Single-residue variants of a 64-residue minibinder against bacterial chorismate mutase

The target was chorismate mutase from bacteria, an enzyme that converts chorismate to prephenate on the route to phenylalanine and tyrosine. The sequence used may be one domain of a longer protein. The binder was a 64-residue minibinder, altered one residue at a time. Every structure and outcome below was computed, not measured, so real experiments might rank these proteins differently. Each variant was compared with the best design up to that point, called the reference.

Target sequence: MPTRALRGAITCDADSKDEILSRTAQVLTELFARNHIGNDCITSIFFTATADLTAVAPAAGARAFGLTDVPLLCAQEMAVAGSLPRCIRVMLHFDCDLARSELNHVFLRDATALRPDLSEPGDEL

Starting binder sequence, the first reference: GVELTKDGILKFEVDGKPFEVKVENPDESLKEKVKIAEYVVRAFDKYKSLPENARQIIENIFSN

Structure prediction before any mutation:
């Protein structure tokens, strides 16, 4: 059974604990729902946050999903001029038999701009 | 949607299957946790995703 990777991203309206935790929960929910991820199939989750998000680590939102035995890592996103502000990015590795073309990567709110080719109607809201 | 009863039971349905999750020891974050649970139910129902996974996520949200 191969390991596959999923990408996700979402933006926050503010640098606050509640905003960061709820947006992290939102993008994780969509990744799980759209890809039918089994609760015990995840190998690891990497989060980045842009430097303007400092109130809490996005990994705290992952605990809401019972991901207490999954390796989690948070890092600061590279500070590239002109890049999307207040952005949480996710890289999720899991074991499954899906082909790479069957994976549904999730880009929400202003993060739809990162991969507009992969967006569904309503993702920008 | 989700319904929180006065006895502290969160009731919801995903893909036609009913579930109940007991909310024990509610705290000041209860309102936010209910909002997250509503989002989980709506997303899993929309994509016909695994109902038991939704129930487990929602239980974890409320179990601290």
């Amino acid at each position: 059974m191969p390991t596959r990777a999923l990408r996700g991203a979402i933006t926050c309206d503010a640098d606050s604990k509640d905003e960061i935790l709820s947006r992290t929960a939102q993008v994780l929910t969509e990744l799980f729902a759209r890809n039918h991820i089994g609760n015990d199939c995840i190998t690891s989750i990497f989060f980045t946050a842009t430097a303007d998000l400092t109130a809490v680590a996005p990994a705290a939102g992952a605990r809401a999903f019972g991901l207490t035995d999954v390796p989690l890592l948070c890092a600061q996103e590279m500070a590239v001029a002109g890049s999307l502000p207040r952005c949480i990015r996710v890289m999720l590795h899991f074991d499954c038999d899906l082909a790479r073309s069957e994976l549904n990567h999730v880009f929400l709110r202003d993060a739809t701009a990162l991969r507009p080719d992969l967006s569904e109607p309503g993702d920008e809201l | 949607g989700v319904e929180l009863t006065k006895d502290g039971i969160l009731k919801f349905e995903v893909d036609g299957k009913p579930f109940e999750v007991k909310v024990e020891n509610p705290d000041e974050s209860l309102k936010e946790k209910v909002k997250i649970a509503e989002y989980v139910v709506r997303a899993f129902d929309k994509y016909k995703s695994l109902p038991e996974n939704a129930r487990q996520i929602i239980e974890n949200i409320f179990s601290n």

The site on the target was formed mainly by helices. Ala25, Gln26, Thr29, Glu30, Phe32, Ala33 and Arg34 presented a mixed surface, with nonpolar patches beside charged groups. Next to them lay a loop containing His36, Ile37 and Gly38, then Asn39, and further along the nonpolar pair Ala64 and Phe65, followed by Gly66. Glu120 contributed a negative charge at the edge.

The starting binder met this site with two helices and the loop joining them. On its first helix, Ile36 lay against target Ala25, Tyr39 hydrogen-bonded to Glu30, Val40 touched Thr29, Phe44 sat among Thr29, Phe32 and Ala33, and Tyr47 hydrogen-bonded to Arg34 and Glu120. In the loop, Ser49 hydrogen-bonded to His36 and to the backbone of Ala33. On the second helix, Asn53 and Gln56 engaged Asn39, Asn53 also reached the backbone of Ile37, Ile57 covered Phe65, and Asn60 met Gly66.

F44V was predicted to diminish binding greatly, and the reference was unchanged. Phe44, on the binder's first helix, had touched target Thr29, Phe32 and Ala33. Val44 kept no steady contact with any of them. The likely reason is size: valine is smaller than phenylalanine and has no ring to cover this nonpolar patch.

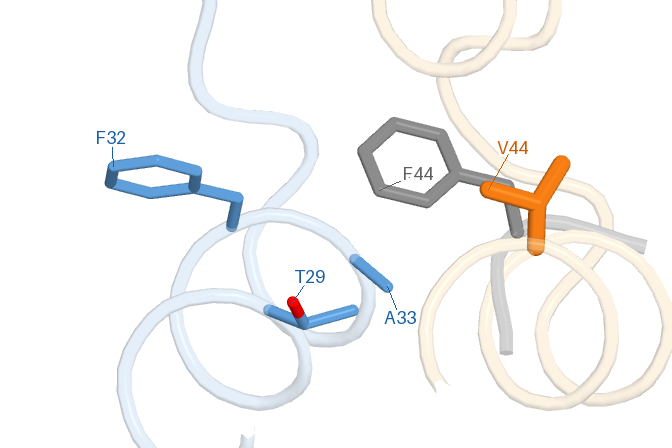
Close-up of F44V, with the old side chain in gray, the new one in orange and the target's Thr29, Phe32 and Ala33 in blue. Only one of the repeated predictions is pictured each time, with dashes for its possible hydrogen bonds; the discussion ignores those that don't recur across predictions.

With I61D, predicted affinity decreased by a large margin, so Ile61 was retained. This residue lies near the end of the binder's second helix, where it made only slight contact with target Ala64. The model could not place Asp61 reliably, so its contacts are unknown. A negative charge probably suits the nonpolar surroundings of Ala64 less well than isoleucine does.

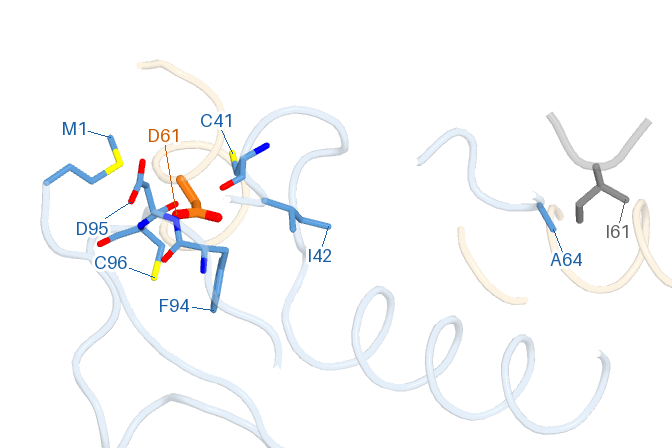
I61D laid onto the earlier design's pose, with target residues including Ile42, Ala64 and Phe94.

The S49P variant was expected to be a much weaker binder than the reference, which stayed as it was. Ser49, in the binder's loop between the helices, had hydrogen-bonded to target His36 and to the backbone of Ala33, while also touching Ala33. The position of Pro49 was not predicted dependably. Proline's rigid ring may not fit the loop shape needed here, though the contacts cannot confirm this.

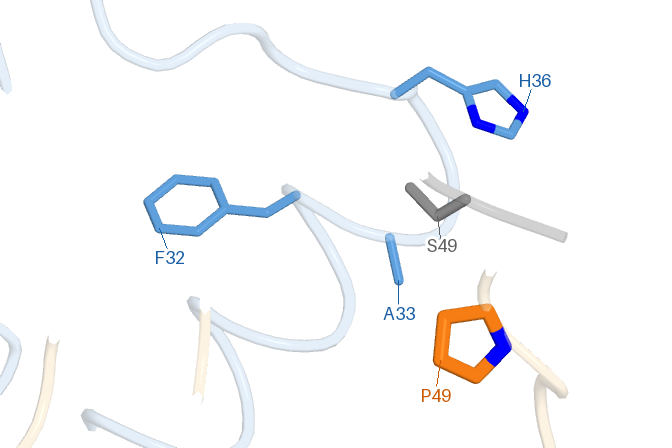
Close-up of S49P, with the target's Phe32, Ala33 and His36.

K48L was predicted to diminish binding greatly and was not carried forward. Lys48, in the same binder loop, had only marginal contact with target His36, and no reliable placement was obtained for Leu48. The substitution removed a positive charge and added a nonpolar side chain, but the contacts do not show why that should cost so much.

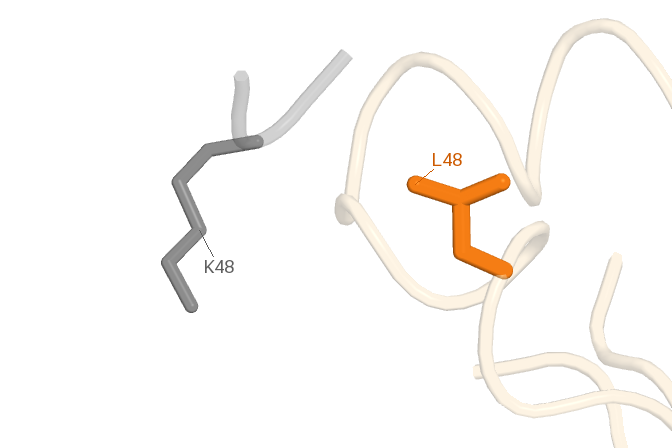
K48L laid onto the earlier design's pose, where no target residue is close enough to be drawn.

For S49F, a large decrease in predicted affinity left the reference unchanged. In place of the two hydrogen bonds made by Ser49, Phe49 rested against target His36 and lost the contact with Ala33. Elsewhere, the binder's Phe44 no longer touched target Phe32. The large ring was probably too bulky for a position close to Ala33, and it may have disturbed its neighbors.

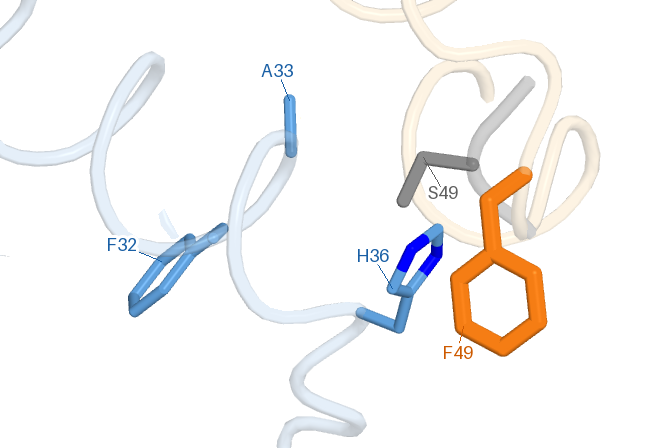
Close-up of S49F, with the target's Phe32, Ala33 and His36.

F44L was expected to be a much weaker binder, and Phe44 remained in the reference. Leucine is nonpolar like phenylalanine, yet the model gave no trustworthy position for it against target Thr29, Phe32 and Ala33. One inference is that the site favors the broad, flat face of an aromatic ring over a branched chain of similar polarity.

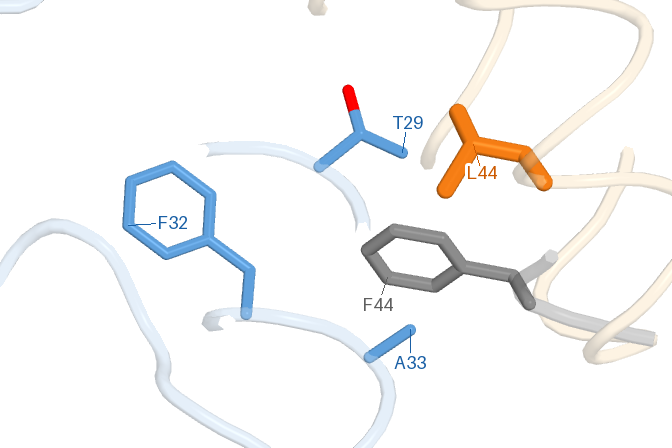
Close-up of F44L, with the target's Thr29, Phe32 and Ala33.

S49D was likewise predicted to weaken binding by a large amount, and it was set aside. Asp49 kept a hydrogen bond to target His36 and lay against that residue, but it lost both the contact with Ala33 and the hydrogen bond to the Ala33 backbone. A negatively charged group is probably a poor neighbor for the nonpolar Ala33 side chain, even with a polar partner nearby.

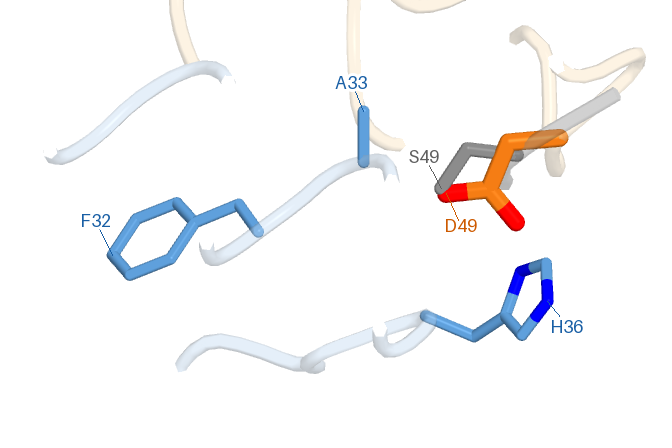
Close-up of S49D, with the target's Phe32, Ala33 and His36.

I57A was predicted to cause a large loss of affinity, so the reference kept Ile57. That residue, in the middle of the binder's second helix, had covered target Phe65. Ala57 could not be placed with confidence. Its much smaller side chain probably leaves Phe65 poorly covered.

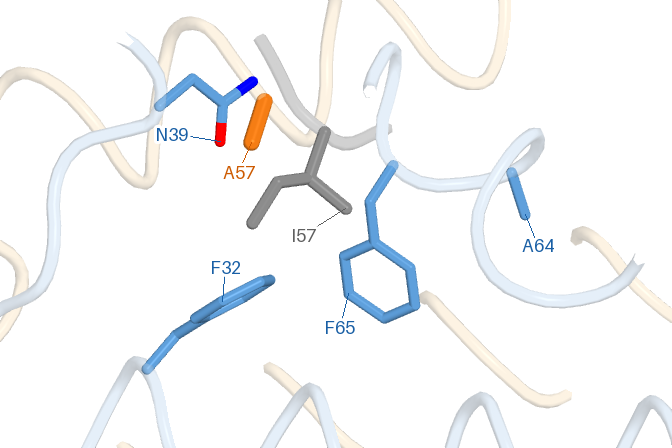
Close-up of I57A, with the target's Phe32, Asn39, Ala64 and Phe65.

Y47K left predicted affinity about the same, and the reference was not changed. Tyr47, near the end of the binder's first helix, had hydrogen-bonded to target Arg34 and Glu120 and touched Ala33. Lys47 formed a salt bridge with Glu120 instead, but it lost Ala33 and brought a positive charge close to that of Arg34. The attraction and the repulsion may roughly have offset each other.

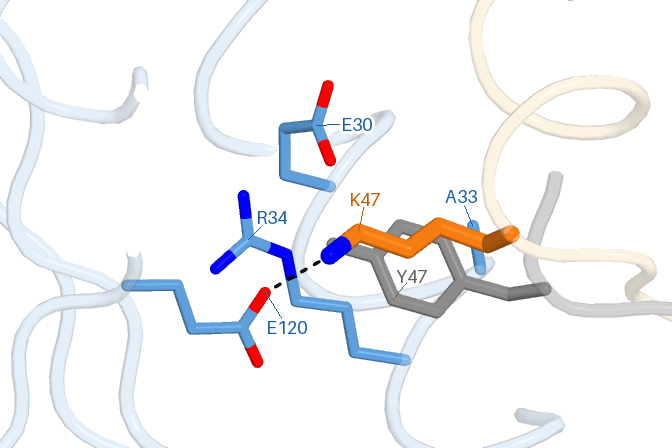
Close-up of Y47K, with the target's Glu30, Ala33, Arg34 and Glu120.

V40I also gave a predicted affinity close to that of the reference, which still carried Val40. This residue sits on the binder's first helix against target Thr29. The slightly larger Ile40 kept that contact and added one with Phe65. Elsewhere, however, the binder's Asn53 lost its hydrogen bond to the backbone of Ile37. The added nonpolar contact may have been balanced by that loss.

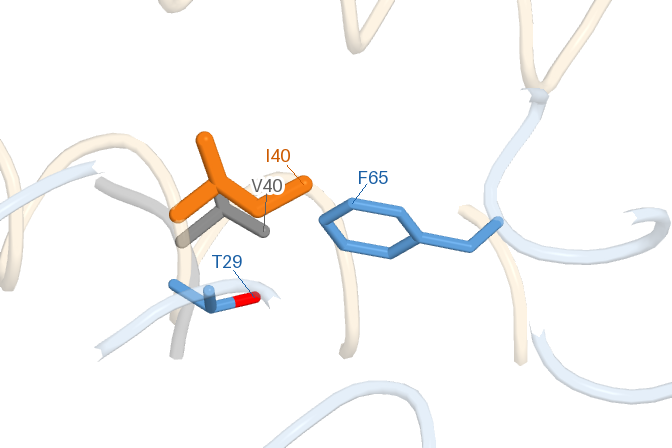
Close-up of V40I, with the target's Thr29 and Phe65.

S49Q was expected to be a much weaker binder, and Ser49 stayed in place. Gln49 touched target Ala33 and His36 but made neither of the hydrogen bonds seen with serine. The binder's Asn53 also lost its hydrogen bond to the Ile37 backbone. The longer side chain may simply have been too large for the space beside Ala33.

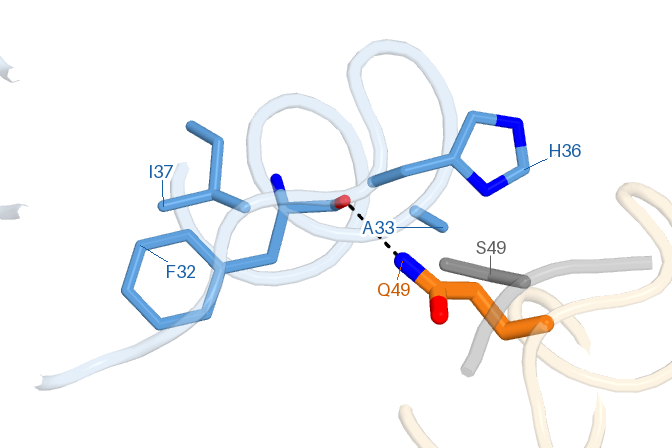
Close-up of S49Q, with the target's Phe32, Ala33, His36 and Ile37.

V40H was predicted to diminish binding greatly, leaving the reference as it was. The contact between Val40 and target Thr29 was replaced by a histidine whose position could not be predicted reliably. A polar ring probably fits less well than a compact nonpolar side chain on this face of the helix.

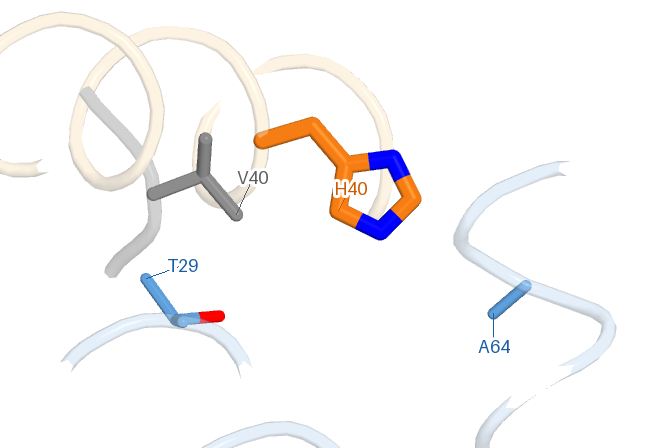
V40H laid onto the earlier design's pose, with the target's Thr29 and Ala64.

N53F was predicted to boost binding, and it was carried forward into a new reference. Asn53, at the start of the binder's second helix, had hydrogen-bonded to the backbone of target Ile37 and touched Asn39. Phe53 gave up that hydrogen bond but reached Phe32, Ile37 and Gly38 while keeping Asn39. The binder's Leu50 also gained contact with His36. The likely benefit is the large nonpolar ring, which can cover Phe32 and Ile37 in a way that asparagine cannot.

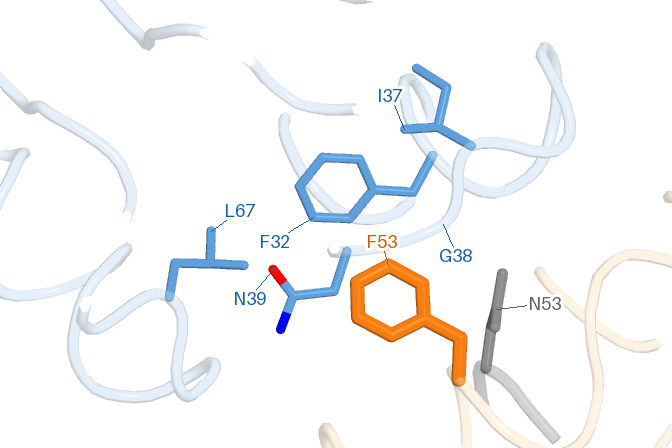
Close-up of N53F, with the target's Phe32, Ile37, Gly38, Asn39 and Leu67.

K48Q, built on the reference containing Phe53, was expected to be a weaker binder and was not kept. Gln48 had the same marginal contact with target His36 as Lys48, and the binder's Ile36 even gained contact with Ala25. The contacts therefore do not explain the decrease. Loss of the lysine's positive charge is one possibility, but no target partner for that charge was seen.

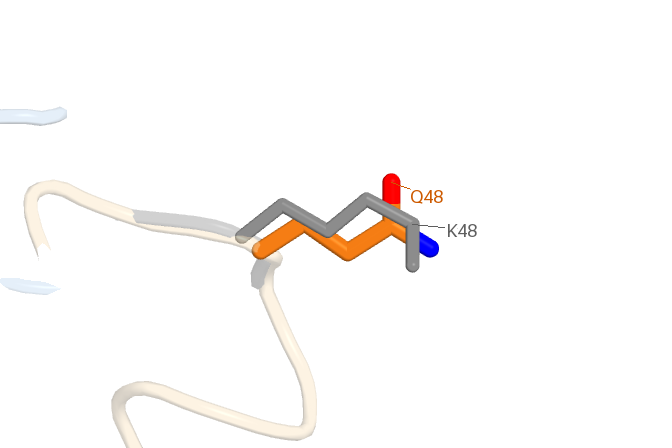
Close-up of K48Q, where no target residue is close enough to be drawn.

For F44W, predicted affinity decreased, and Phe44 was retained. Trp44 still touched target Thr29, Phe32 and Ala33. Around it, the binder's Ile36 gained contact with Ala25 and Gln56 gained a hydrogen bond to Asn39, while Ser49 lost its hydrogen bond to the Ala33 backbone and Leu50 lost His36. The larger ring system may have shifted the nearby loop, an inference that rests on these mixed changes.

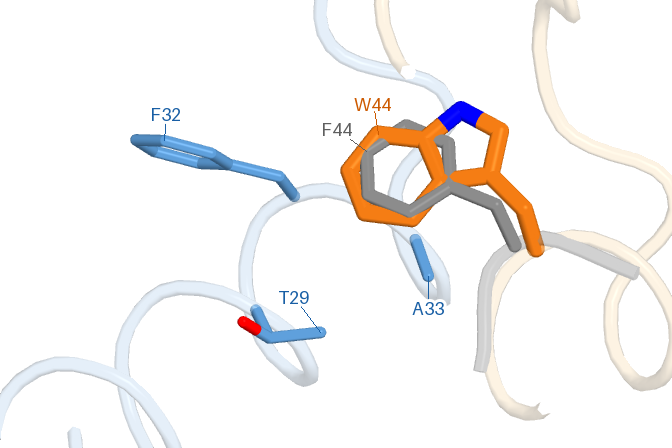
Close-up of F44W, with the target's Thr29, Phe32 and Ala33.

K48Y was predicted to weaken binding by a large amount, and the reference kept Lys48. No dependable position was found for Tyr48, so its contacts with the target cannot be described. The change replaced a flexible, charged chain with a bulky aromatic one, but the reason for the loss remains open.

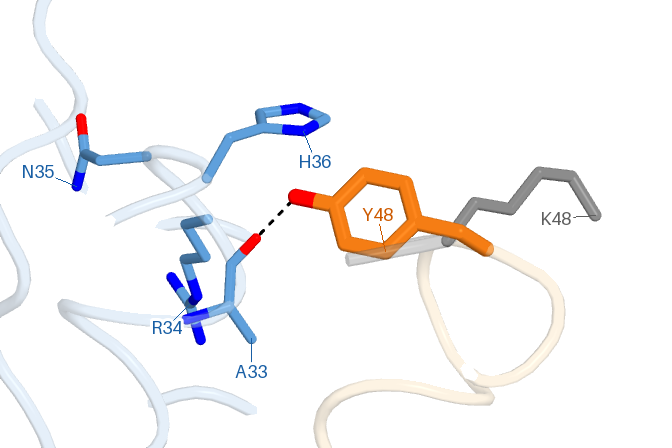
Close-up of K48Y, with the target's Ala33, Arg34, Asn35 and His36.

I61Y was expected to be a much weaker binder than the reference, which did not change. Where Ile61 had made slight contact with target Ala64, Tyr61 lay against Phe65. This new aromatic contact did not bring a predicted gain. The extra bulk may fit poorly at this end of the helix, though the contacts alone do not settle the matter.

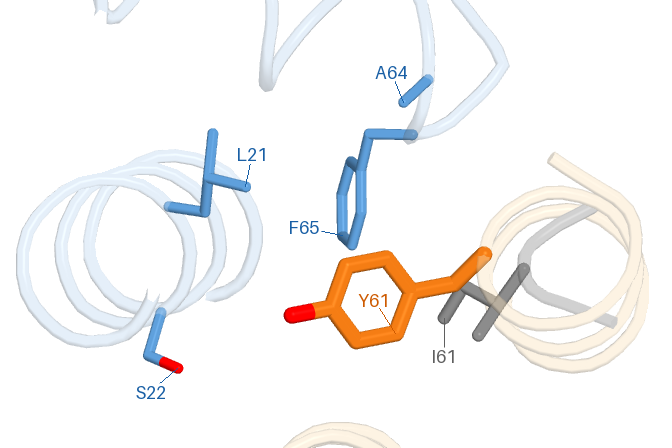
Close-up of I61Y, with the target's Leu21, Ser22, Ala64 and Phe65.

S49A was predicted to increase affinity, and it joined N53F in a new reference. In the previous reference, Ser49 touched target Ala33 and hydrogen-bonded to its backbone. Ala49 lost the hydrogen bond but kept the contact with Ala33, while the backbone of the binder's Lys48 gained a hydrogen bond to His36. A small nonpolar side chain probably suits the space beside Ala33, with no hydroxyl group left needing a polar partner.

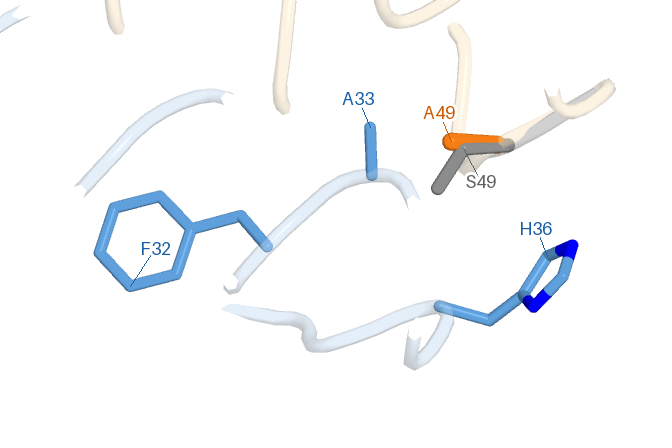
Close-up of S49A, with the target's Phe32, Ala33 and His36.

I57R was predicted to diminish binding greatly, so the reference retained Ile57. In this reference, Ile57 touched both Phe32 and Phe65 of the target. Arg57 kept Phe65 and hydrogen-bonded to the backbones of Phe65 and Gly66, but it lost Phe32. The backbone hydrogen bonds from the binder's Tyr47 and Lys48 to His36 also disappeared. A charged side chain is probably costly at this largely nonpolar spot, despite its new hydrogen bonds.

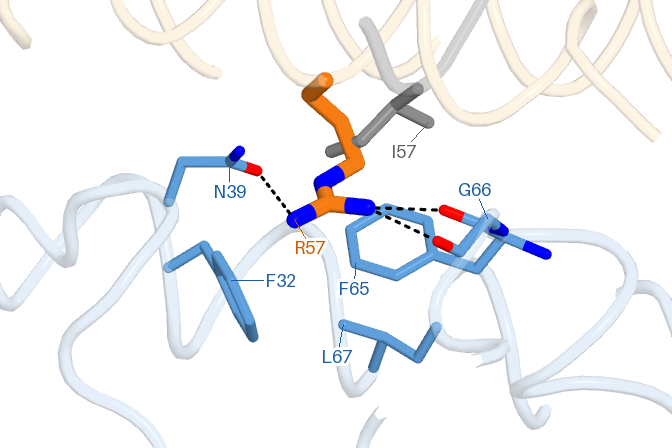
Close-up of I57R, with the target's Phe32, Asn39, Phe65, Gly66 and Leu67.

The best design overall carried two substitutions, N53F and S49A, and was expected to be a stronger binder than the starting design. Its interface was predicted with confidence, but whether it binds in reality is unknown.

Final binder sequence: GVELTKDGILKFEVDGKPFEVKVENPDESLKEKVKIAEYVVRAFDKYKALPEFARQIIENIFSN

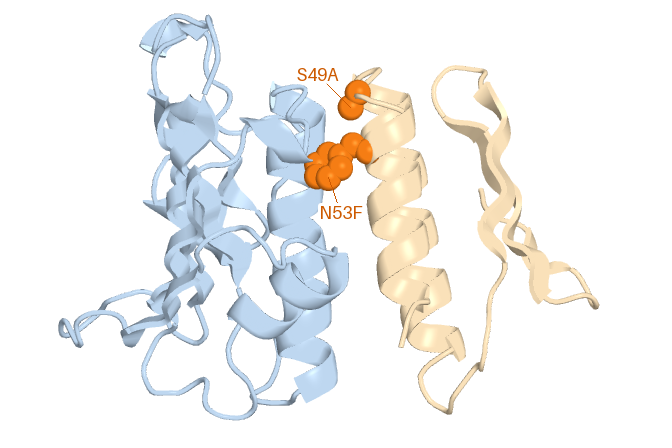
The whole final complex, with the target in pale blue, the binder in pale orange and the side chains that differ from the start as orange spheres.

Taken together, the predictions favor a binder that covers the target's nonpolar patches closely and keeps its connecting loop compact. At binder position 44, phenylalanine is favored against Thr29, Phe32 and Ala33; valine, leucine and tryptophan were all predicted to be worse. Position 53 favors phenylalanine over asparagine, as its ring reaches Phe32, Ile37 and Gly38. Position 57 favors isoleucine against Phe32 and Phe65, where alanine is probably too small and arginine too polar. Isoleucine is also favored at position 61, over both aspartate and tyrosine.

Beside Ala33, position 49 calls for a small side chain. Alanine was predicted to improve on serine, though it was tested only with Phe53 present, while proline, phenylalanine, aspartate and glutamine were all predicted to be much worse than serine. Position 40 accepts valine or isoleucine about equally, but not histidine. Position 47 tolerates tyrosine or lysine, both of which can engage Glu120. Lysine is favored at position 48 over leucine, glutamine and tyrosine, for reasons the contacts do not reveal.

Other contacts in the final model were never tested by substitution: Ile36 against Ala25, Tyr39 hydrogen-bonded to Glu30, Leu50 against His36, and Asn60 near Phe65 and Gly66. They are reasonable to keep, but their individual value is unknown. The main things to avoid are bulk or charge beside Ala33, polar or undersized side chains facing Phe65, and any replacement for the phenylalanine that covers Phe32. A new contact or hydrogen bond is not enough by itself, since several variants gained one and were still predicted to bind less well.